# Substitutions in a helical minibinder and their predicted effects at the interface

The surface this binder covers has a floor of β-strands, bordered by helices and a long loop rich in proline and methionine. Much of it is hydrophobic, with polar and charged side chains mixed in. It belongs to a bacterial protein annotated as "RNA signal recognition particle 4.5S RNA".

Target sequence: MAYVDGFLLPVPTKNLAAYRKVSRQAGKIWMEYGALAYTECVADDLDDERRAMFARSVKLKPDETLVFSWILYKSRAERNRINKKVTADPRLKAPEAMPFDMKRMVWGGFKTLVQL

Starting binder, 92 residues: SKPRPGLSPEENEELEEREILEYAYLLEPAKRIVSLLFNYRDEGVAALKESGEAFEAVKAEFERDVRRIFGEKWFRELKGFFDEQFERIRRQ

A model of the two together, with the target as the first chain:
Amino acid sequence: MAYVDGFLLPVPTKNLAAYRKVSRQAGKIWMEYGALAYTECVADDLDDERRAMFARSVKLKPDETLVFSWILYKSRAERNRINKKVTADPRLKAPEAMPFDMKRMVWGGFKTLVQL
Amino acid sequence: SKPRPGLSPEENEELEEREILEYAYLLEPAKRIVSLLFNYRDEGVAALKESGEAFEAVKAEFERDVRRIFGEKWFRELKGFFDEQFERIRRQ
């Protein structure tokens, strides 16, 4: 059964182009190891109420853009195998800067209920 | 980031690009930490069925991987977050 990892995260709007560049590099590596799809989306069609609901979950600041991303895998076992390889890949370097506040990211795994 | 005095336009452009990449690099590692936690959560659940000792070995392996991949500073700053994730497995 196909499997999805989903993420909701705040990206400073001034850094969105850089995030696109770095996430494209990371996404290519996920795809090389066998992910079926890797997608990064920015919030667009949200009225004030729906935007506020998402914004509260990640404590979105006025100068941040809300990003919804997901990675599709063939199975949960493949997700675990691929994630282990991607996280250890030497092309993806760890910075010296302070870590991102993990409480400002929403994340989880989902089984596919319907896929067409 | 502001341009540094005394640098050429090319040097300032390179510095700005490096700073932008460093920031984007923070967000990508956060997603990778979560991806690593997914793996070790599954392994931890399986190990706990065997013994408390097996579970602690999985946690220790996770900690070694975090130190190796992300460095000691990231491990130290996120230790509390990691401990909570593994404690949630124990409470099941």

Nothing here is measured experimentally: structures and binding effects alike are computational predictions.

The binder's helix 1 supplies most of the interface, while helices 2 and 3 reach the target's long loop and the helix preceding it. Each candidate is made from and compared with the baseline, meaning the best design so far.

## S35T

The S35T change seems to do nothing for predicted binding. In helix 1, serine rests against target N83. Threonine keeps that contact, reaches target F7 and W30, and adds a backbone hydrogen bond to N83. The extra contacts bring no evident advantage, so serine stays.

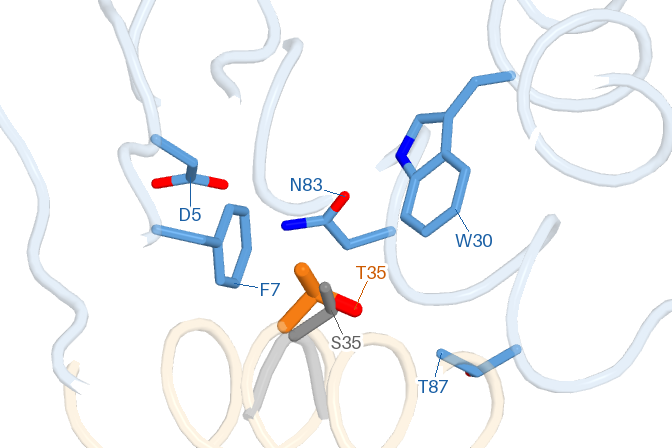
S35T beside target F7, W30 and N83, with the old side chain gray, the new one orange and target residues blue. These views use one predicted model apiece and draw its polar contacts as dashes; only those that persist from model to model count as bonds in the text.

## A30G

For the A30G candidate, modelled binding deteriorates. The helix 1 alanine sets its methyl against target F100 and M102, while the glycine version cannot be placed reliably. Glycine removes that methyl and tends to loosen helices, and either effect could explain the loss.

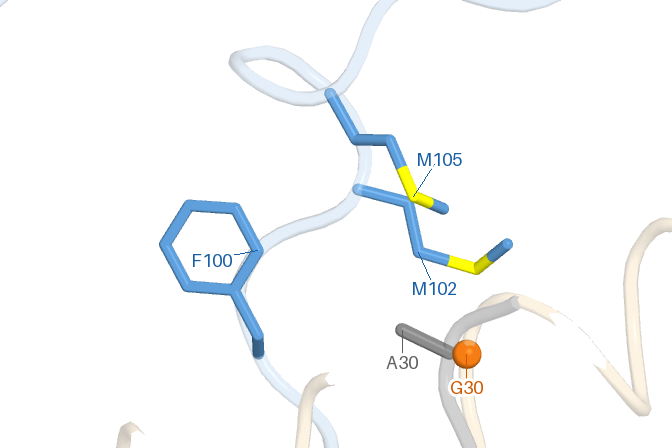
A30G near target F100, M102 and M105.

## E17D, L21F and E28R

With these helix 1 substitutions, predicted binding falls below the baseline. Binder E17 and L21 have no consistent target partners, whereas E28 lies against target V22 and A26. That makes the charge reversal a natural suspect, but it is not isolated and the new arrangement is uncertain.

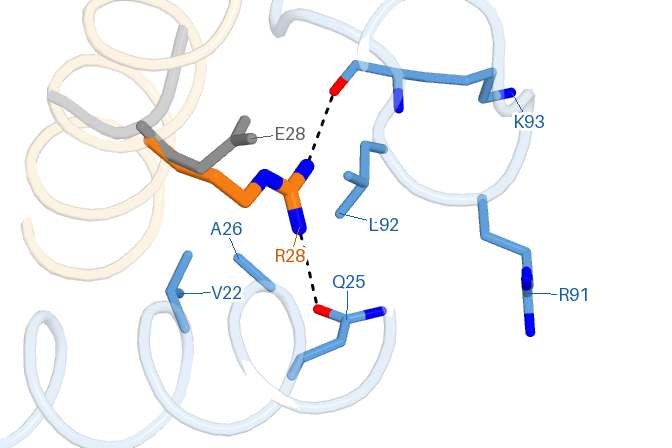
E28R with target V22, A26, R91 and K93.

## Y23M, F38Y and K73N

This combination likely disfavors complex formation. In the baseline, Y23 touches target P12 and N15, F38 covers target D5, R79, W107 and G108, and K73 in helix 3 hydrogen-bonds to the backbone of target E96. With no trustworthy model of the new contacts, the loss cannot be assigned to any one site.

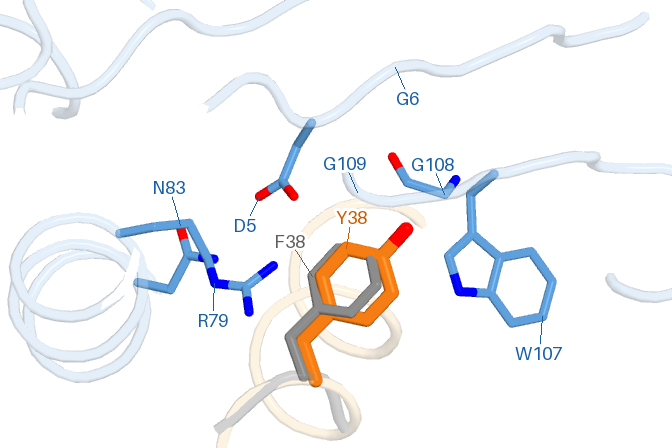
F38Y among target D5, R79, W107 and G108.

## L36Q and L78I

This candidate is dropped, as it is predicted to bind worse. L36 in helix 1 meets target T87, and L78 in helix 3 meets target P99. Glutamine adds polarity and isoleucine branches closer to the backbone, so either might disturb packing, though their positions are unresolved.

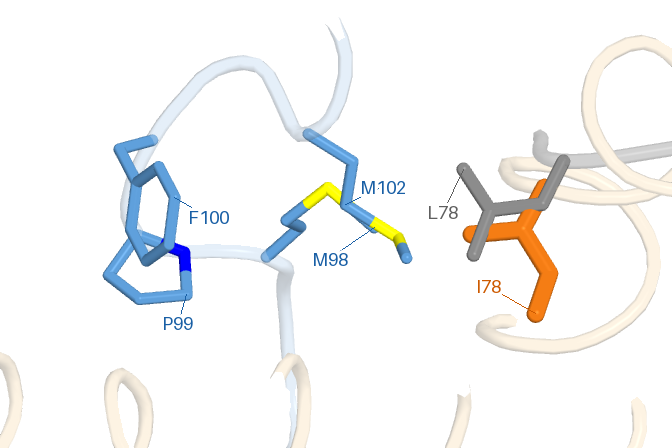
L78I beside target M98, P99, F100 and M102.

## E28D, F38I and L78M

These changes seem to hurt predicted binding. They shorten the side chain against target V22 and A26, remove the ring beside target R79 and W107, and put a more flexible residue where leucine meets target P99. No dependable structure shows which matters.

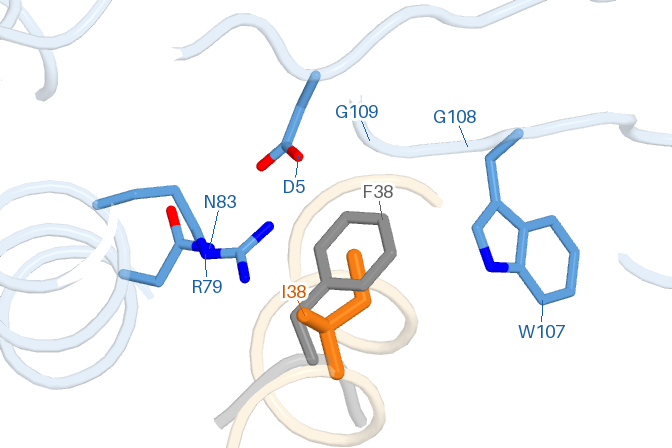
F38I near target D5, R79 and W107.

## F38S

For F38S alone, binding probably deteriorates, according to the prediction. The new geometry is unclear, but serine is plausibly too short to cover target R79 and W107 as phenylalanine does. That does not establish that the position needs a ring.

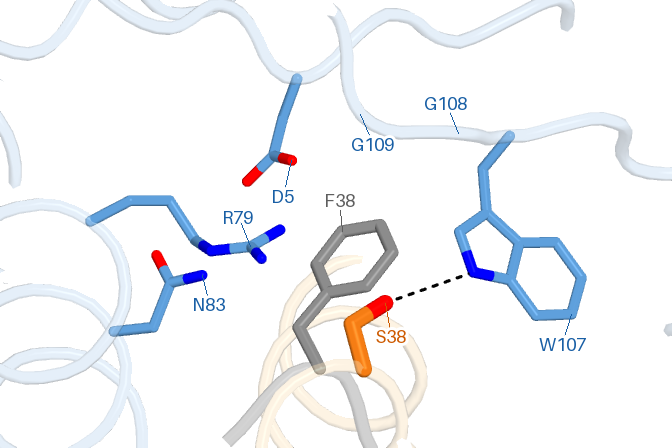
F38S facing target D5, R79, W107 and G108.

## Y25E

With Y25E, computed binding weakens relative to the baseline. The helix 1 tyrosine lies against target P95, and glutamate has no well-defined placement. A carboxylate is presumably a poor partner for the nonpolar proline ring.

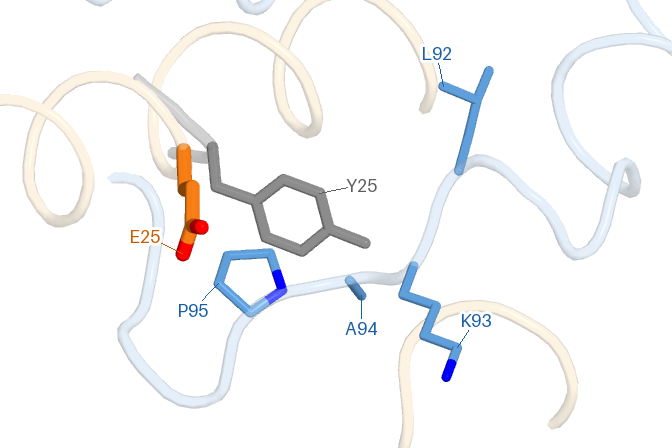
Y25E beside target L92, K93, A94 and P95.

## A24M, I69T and W74E

This set is predicted to strongly disfavor complex formation. Binder A24 contacts target A18, and I69 in helix 2 contacts target T87 and A88. W74 in helix 3 rests on target P99 and hydrogen-bonds to the backbone of P95 and A97. Crowding, lost hydrophobic surface or a charge against the loop could each contribute, but the altered interface is not reliably modelled.

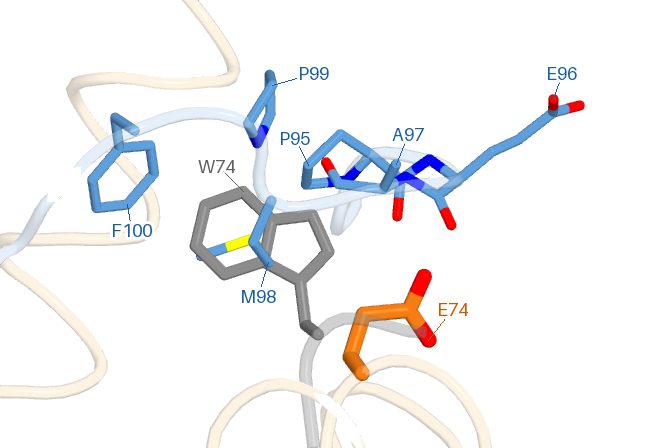
W74E along the target loop from P95 to F100.

## F81V

The F81V candidate is set aside, with weaker binding expected. From helix 3, phenylalanine reaches target M102. Valine's placement is uncertain, but it is shorter and less suited to a helix, so it may leave that methionine less well covered.

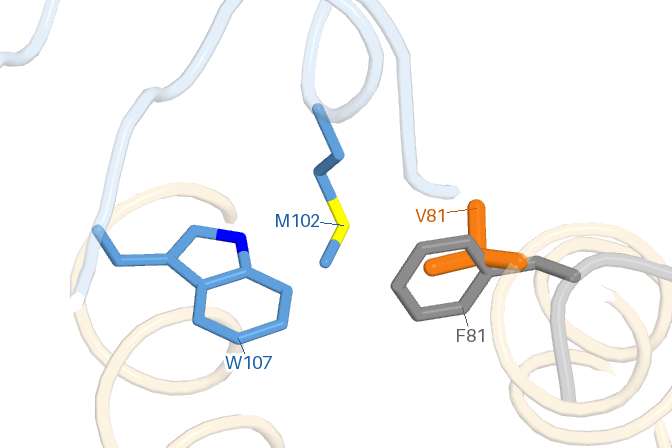
F81V with target M102 and W107.

## L27Q

The L27Q change appears to hurt modelled binding. This helix 1 leucine sits among target V11, Y19 and F100. No convincing structure emerges for glutamine, whose amide would presumably be costly to bury in such a hydrophobic pocket.

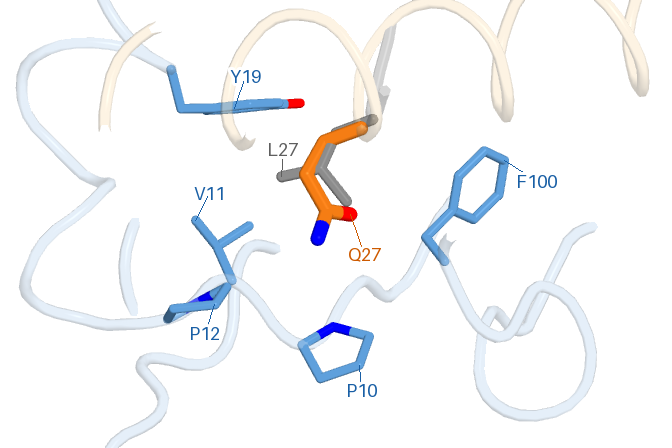
L27Q among target V11, Y19 and F100.

## S35A, F38Q and W74A

For this candidate, predicted binding persists about unchanged, so the baseline stays. A35 still touches target N83, and Q38 keeps target R79 and W107 while losing D5 and G108. A74 gives up tryptophan's loop contacts. Elsewhere, binder R32 shifts its hydrogen bonding from the backbone of target T87 and L92 to that of K93. The contacts do not explain why these losses are tolerated.

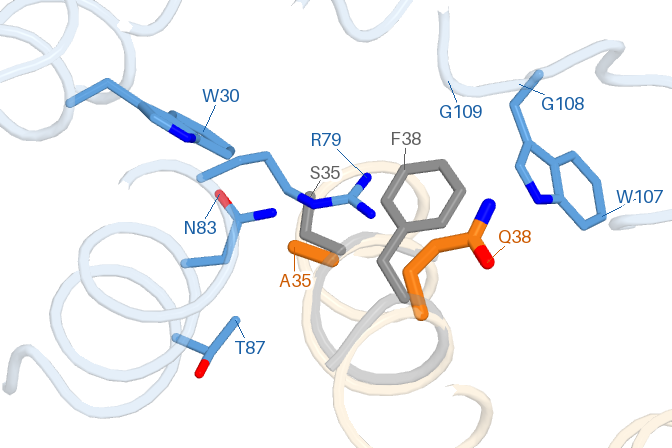
F38Q and S35A near target R79, N83 and W107.

## K31F, W74F and Q85M

Here computed binding deteriorates versus the baseline. K31 in helix 1 lies on target F7, hydrogen-bonds to target Y38 and S69, and forms a salt bridge with target E40. Phenylalanine can supply neither those polar bonds nor the ones W74 makes to the loop, while Q85 only grazes target W107 to begin with. The new contacts are unresolved, and no single substitution can be blamed.

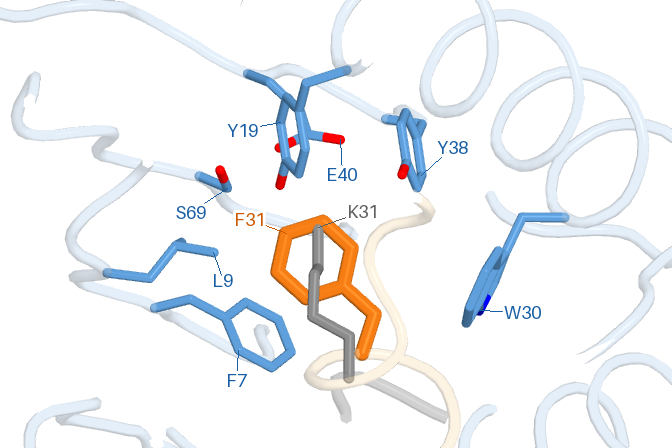
K31F among target F7, Y38, E40 and S69.

## N39V

N39V is predicted to favor complex formation by a large margin and becomes the baseline. The helix 1 asparagine touches target N80 and hydrogen-bonds to its backbone; valine keeps only the packing. A nonpolar side chain may suit this spot because it costs less to pull out of water.

The neighbors adjust too. Binder Y40 gains a hydrogen bond to target K84, S35 gains a backbone one to target N83, and R32 trades the backbone of target L92 for that of K93. Binder L26 and V34 lose contact with target A97 and M105, respectively.

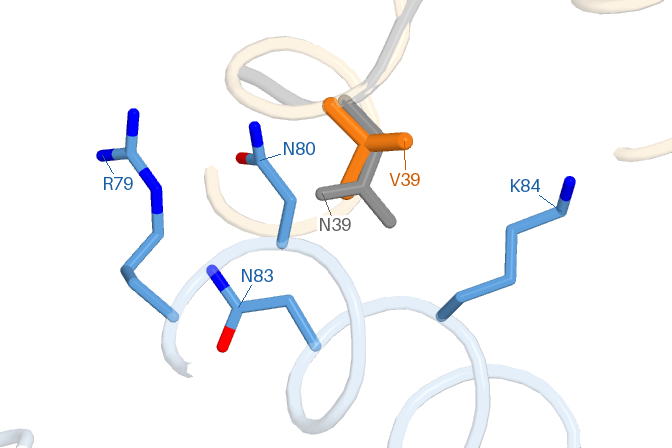
N39V beside target R79, N80, N83 and K84.

## L26S, F38Q and W74I

This candidate is a keeper, predicted to bind better, and all three substitutions carry forward. L26 touches target P95 in the baseline, whereas S26 meets target M98 and P99 and hydrogen-bonds to the backbone of F100. Q38 covers less than phenylalanine but retains target R79 and W107, adding a hydrogen bond to R79. I74 exchanges tryptophan's loop contacts, including its hydrogen bonds, for packing against target A97 and M98.

Binder Y23 also leaves target N15 and gains P99 and F100. Together these shifts suggest that the loop seats differently, though the credit cannot be divided.

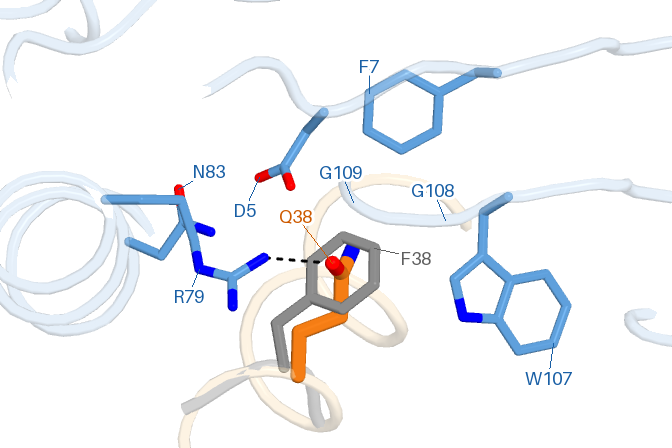
F38Q with target D5, R79, N83 and W107.

## I74A

The I74A change seems to hurt predicted binding, so isoleucine stays. Where isoleucine packs against target A97 and M98, alanine only brushes M98. Binder F70 also loses target A94, and K73 loses its bond to the backbone of target E96. In this background, nonpolar bulk appears to help hold the loop, although alanine is tolerated in the earlier combination.

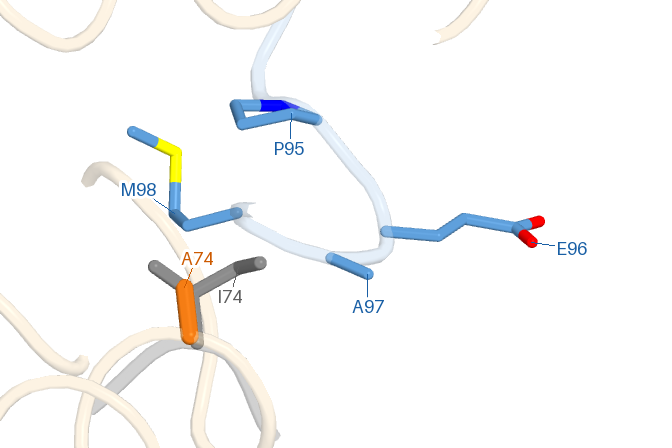
I74A beside target P95, E96, A97 and M98.

## K31I

For K31I, modelled binding stays about the same, and lysine is retained. Isoleucine keeps the contact with target F7 but loses the salt bridge to target E40 and the hydrogen bonds to target Y19, Y38 and S69. One reading is that those bonds only just repay the cost of burying lysine's charge.

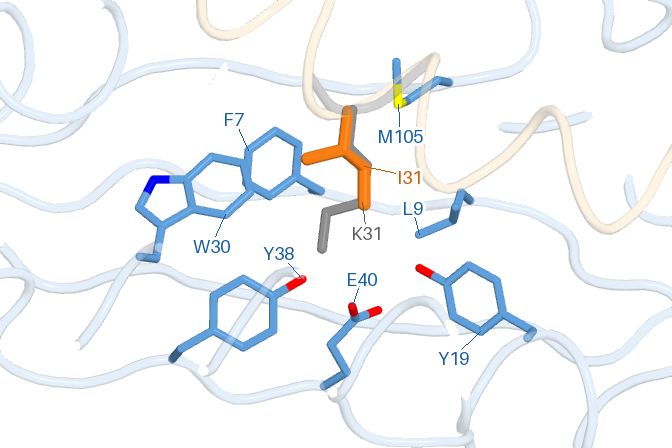
K31I among target F7, Y19, Y38 and E40.

## Y25L and P29A

With this helix 1 pair, predicted binding improves over the baseline, and both are kept. Y25 at this stage touches target V22, while leucine spans V22 and P95. Alanine preserves P29's contact with target P95 and restores a backbone NH, which may steady the helix. Binder I20 gains target N15 and E22 moves from target P99 to the E96 backbone, although S26 loses its bond to target F100. Either substitution, or both, could account for the gain.

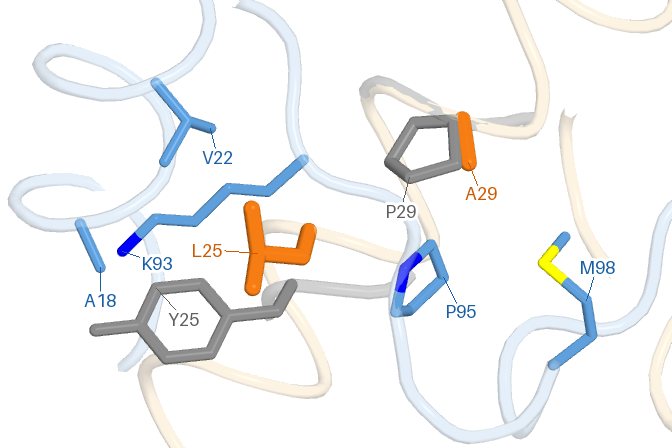
Y25L and P29A near target V22, P95 and M98.

## What this target wants from a binder

The best design overall carries Y25L, L26S, P29A, F38Q, N39V and W74I. It is predicted to bind far better than the start, with a confidently modelled interface.

Final sequence: SKPRPGLSPEENEELEEREILEYALSLEAAKRIVSLLQVYRDEGVAALKESGEAFEAVKAEFERDVRRIFGEKIFRELKGFFDEQFERIRRQ

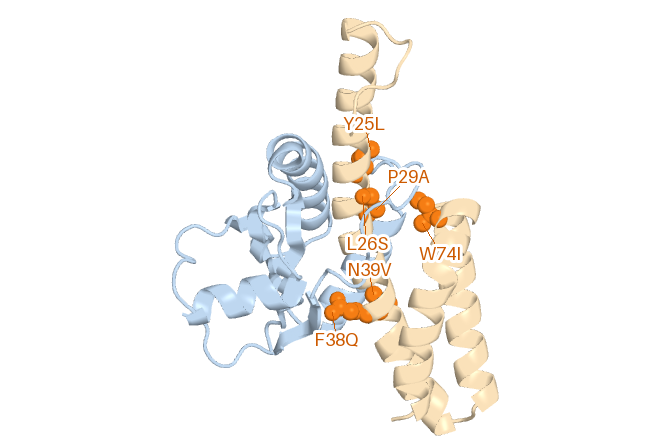
The final complex, with the target pale blue, the binder pale orange and side chains that differ from the start as orange spheres.

The predictions favor a nonpolar core: binder L27 among target V11, Y19 and F100, with A30 and F81 against target M102. Along the target's loop, they favor isoleucine over alanine at binder position 74, and leucine at 25 together with alanine at 29. Serine at 26 and glutamine at 38 are favored as a package with I74.

The clearest single preference is valine over asparagine at binder position 39, facing target N80. Polar bonds alone are a poor guide, since that substitution gives one up and position 31 does about as well with isoleucine as with lysine. The modelled salt bridges from binder D42 to target R76 and R79, and from binder E61 to target K84, remain untested by substitution.

In the backgrounds tried, the predictions argue against glutamate at binder position 25, glutamine at 27, glycine at 30, serine at 38 and valine at 81.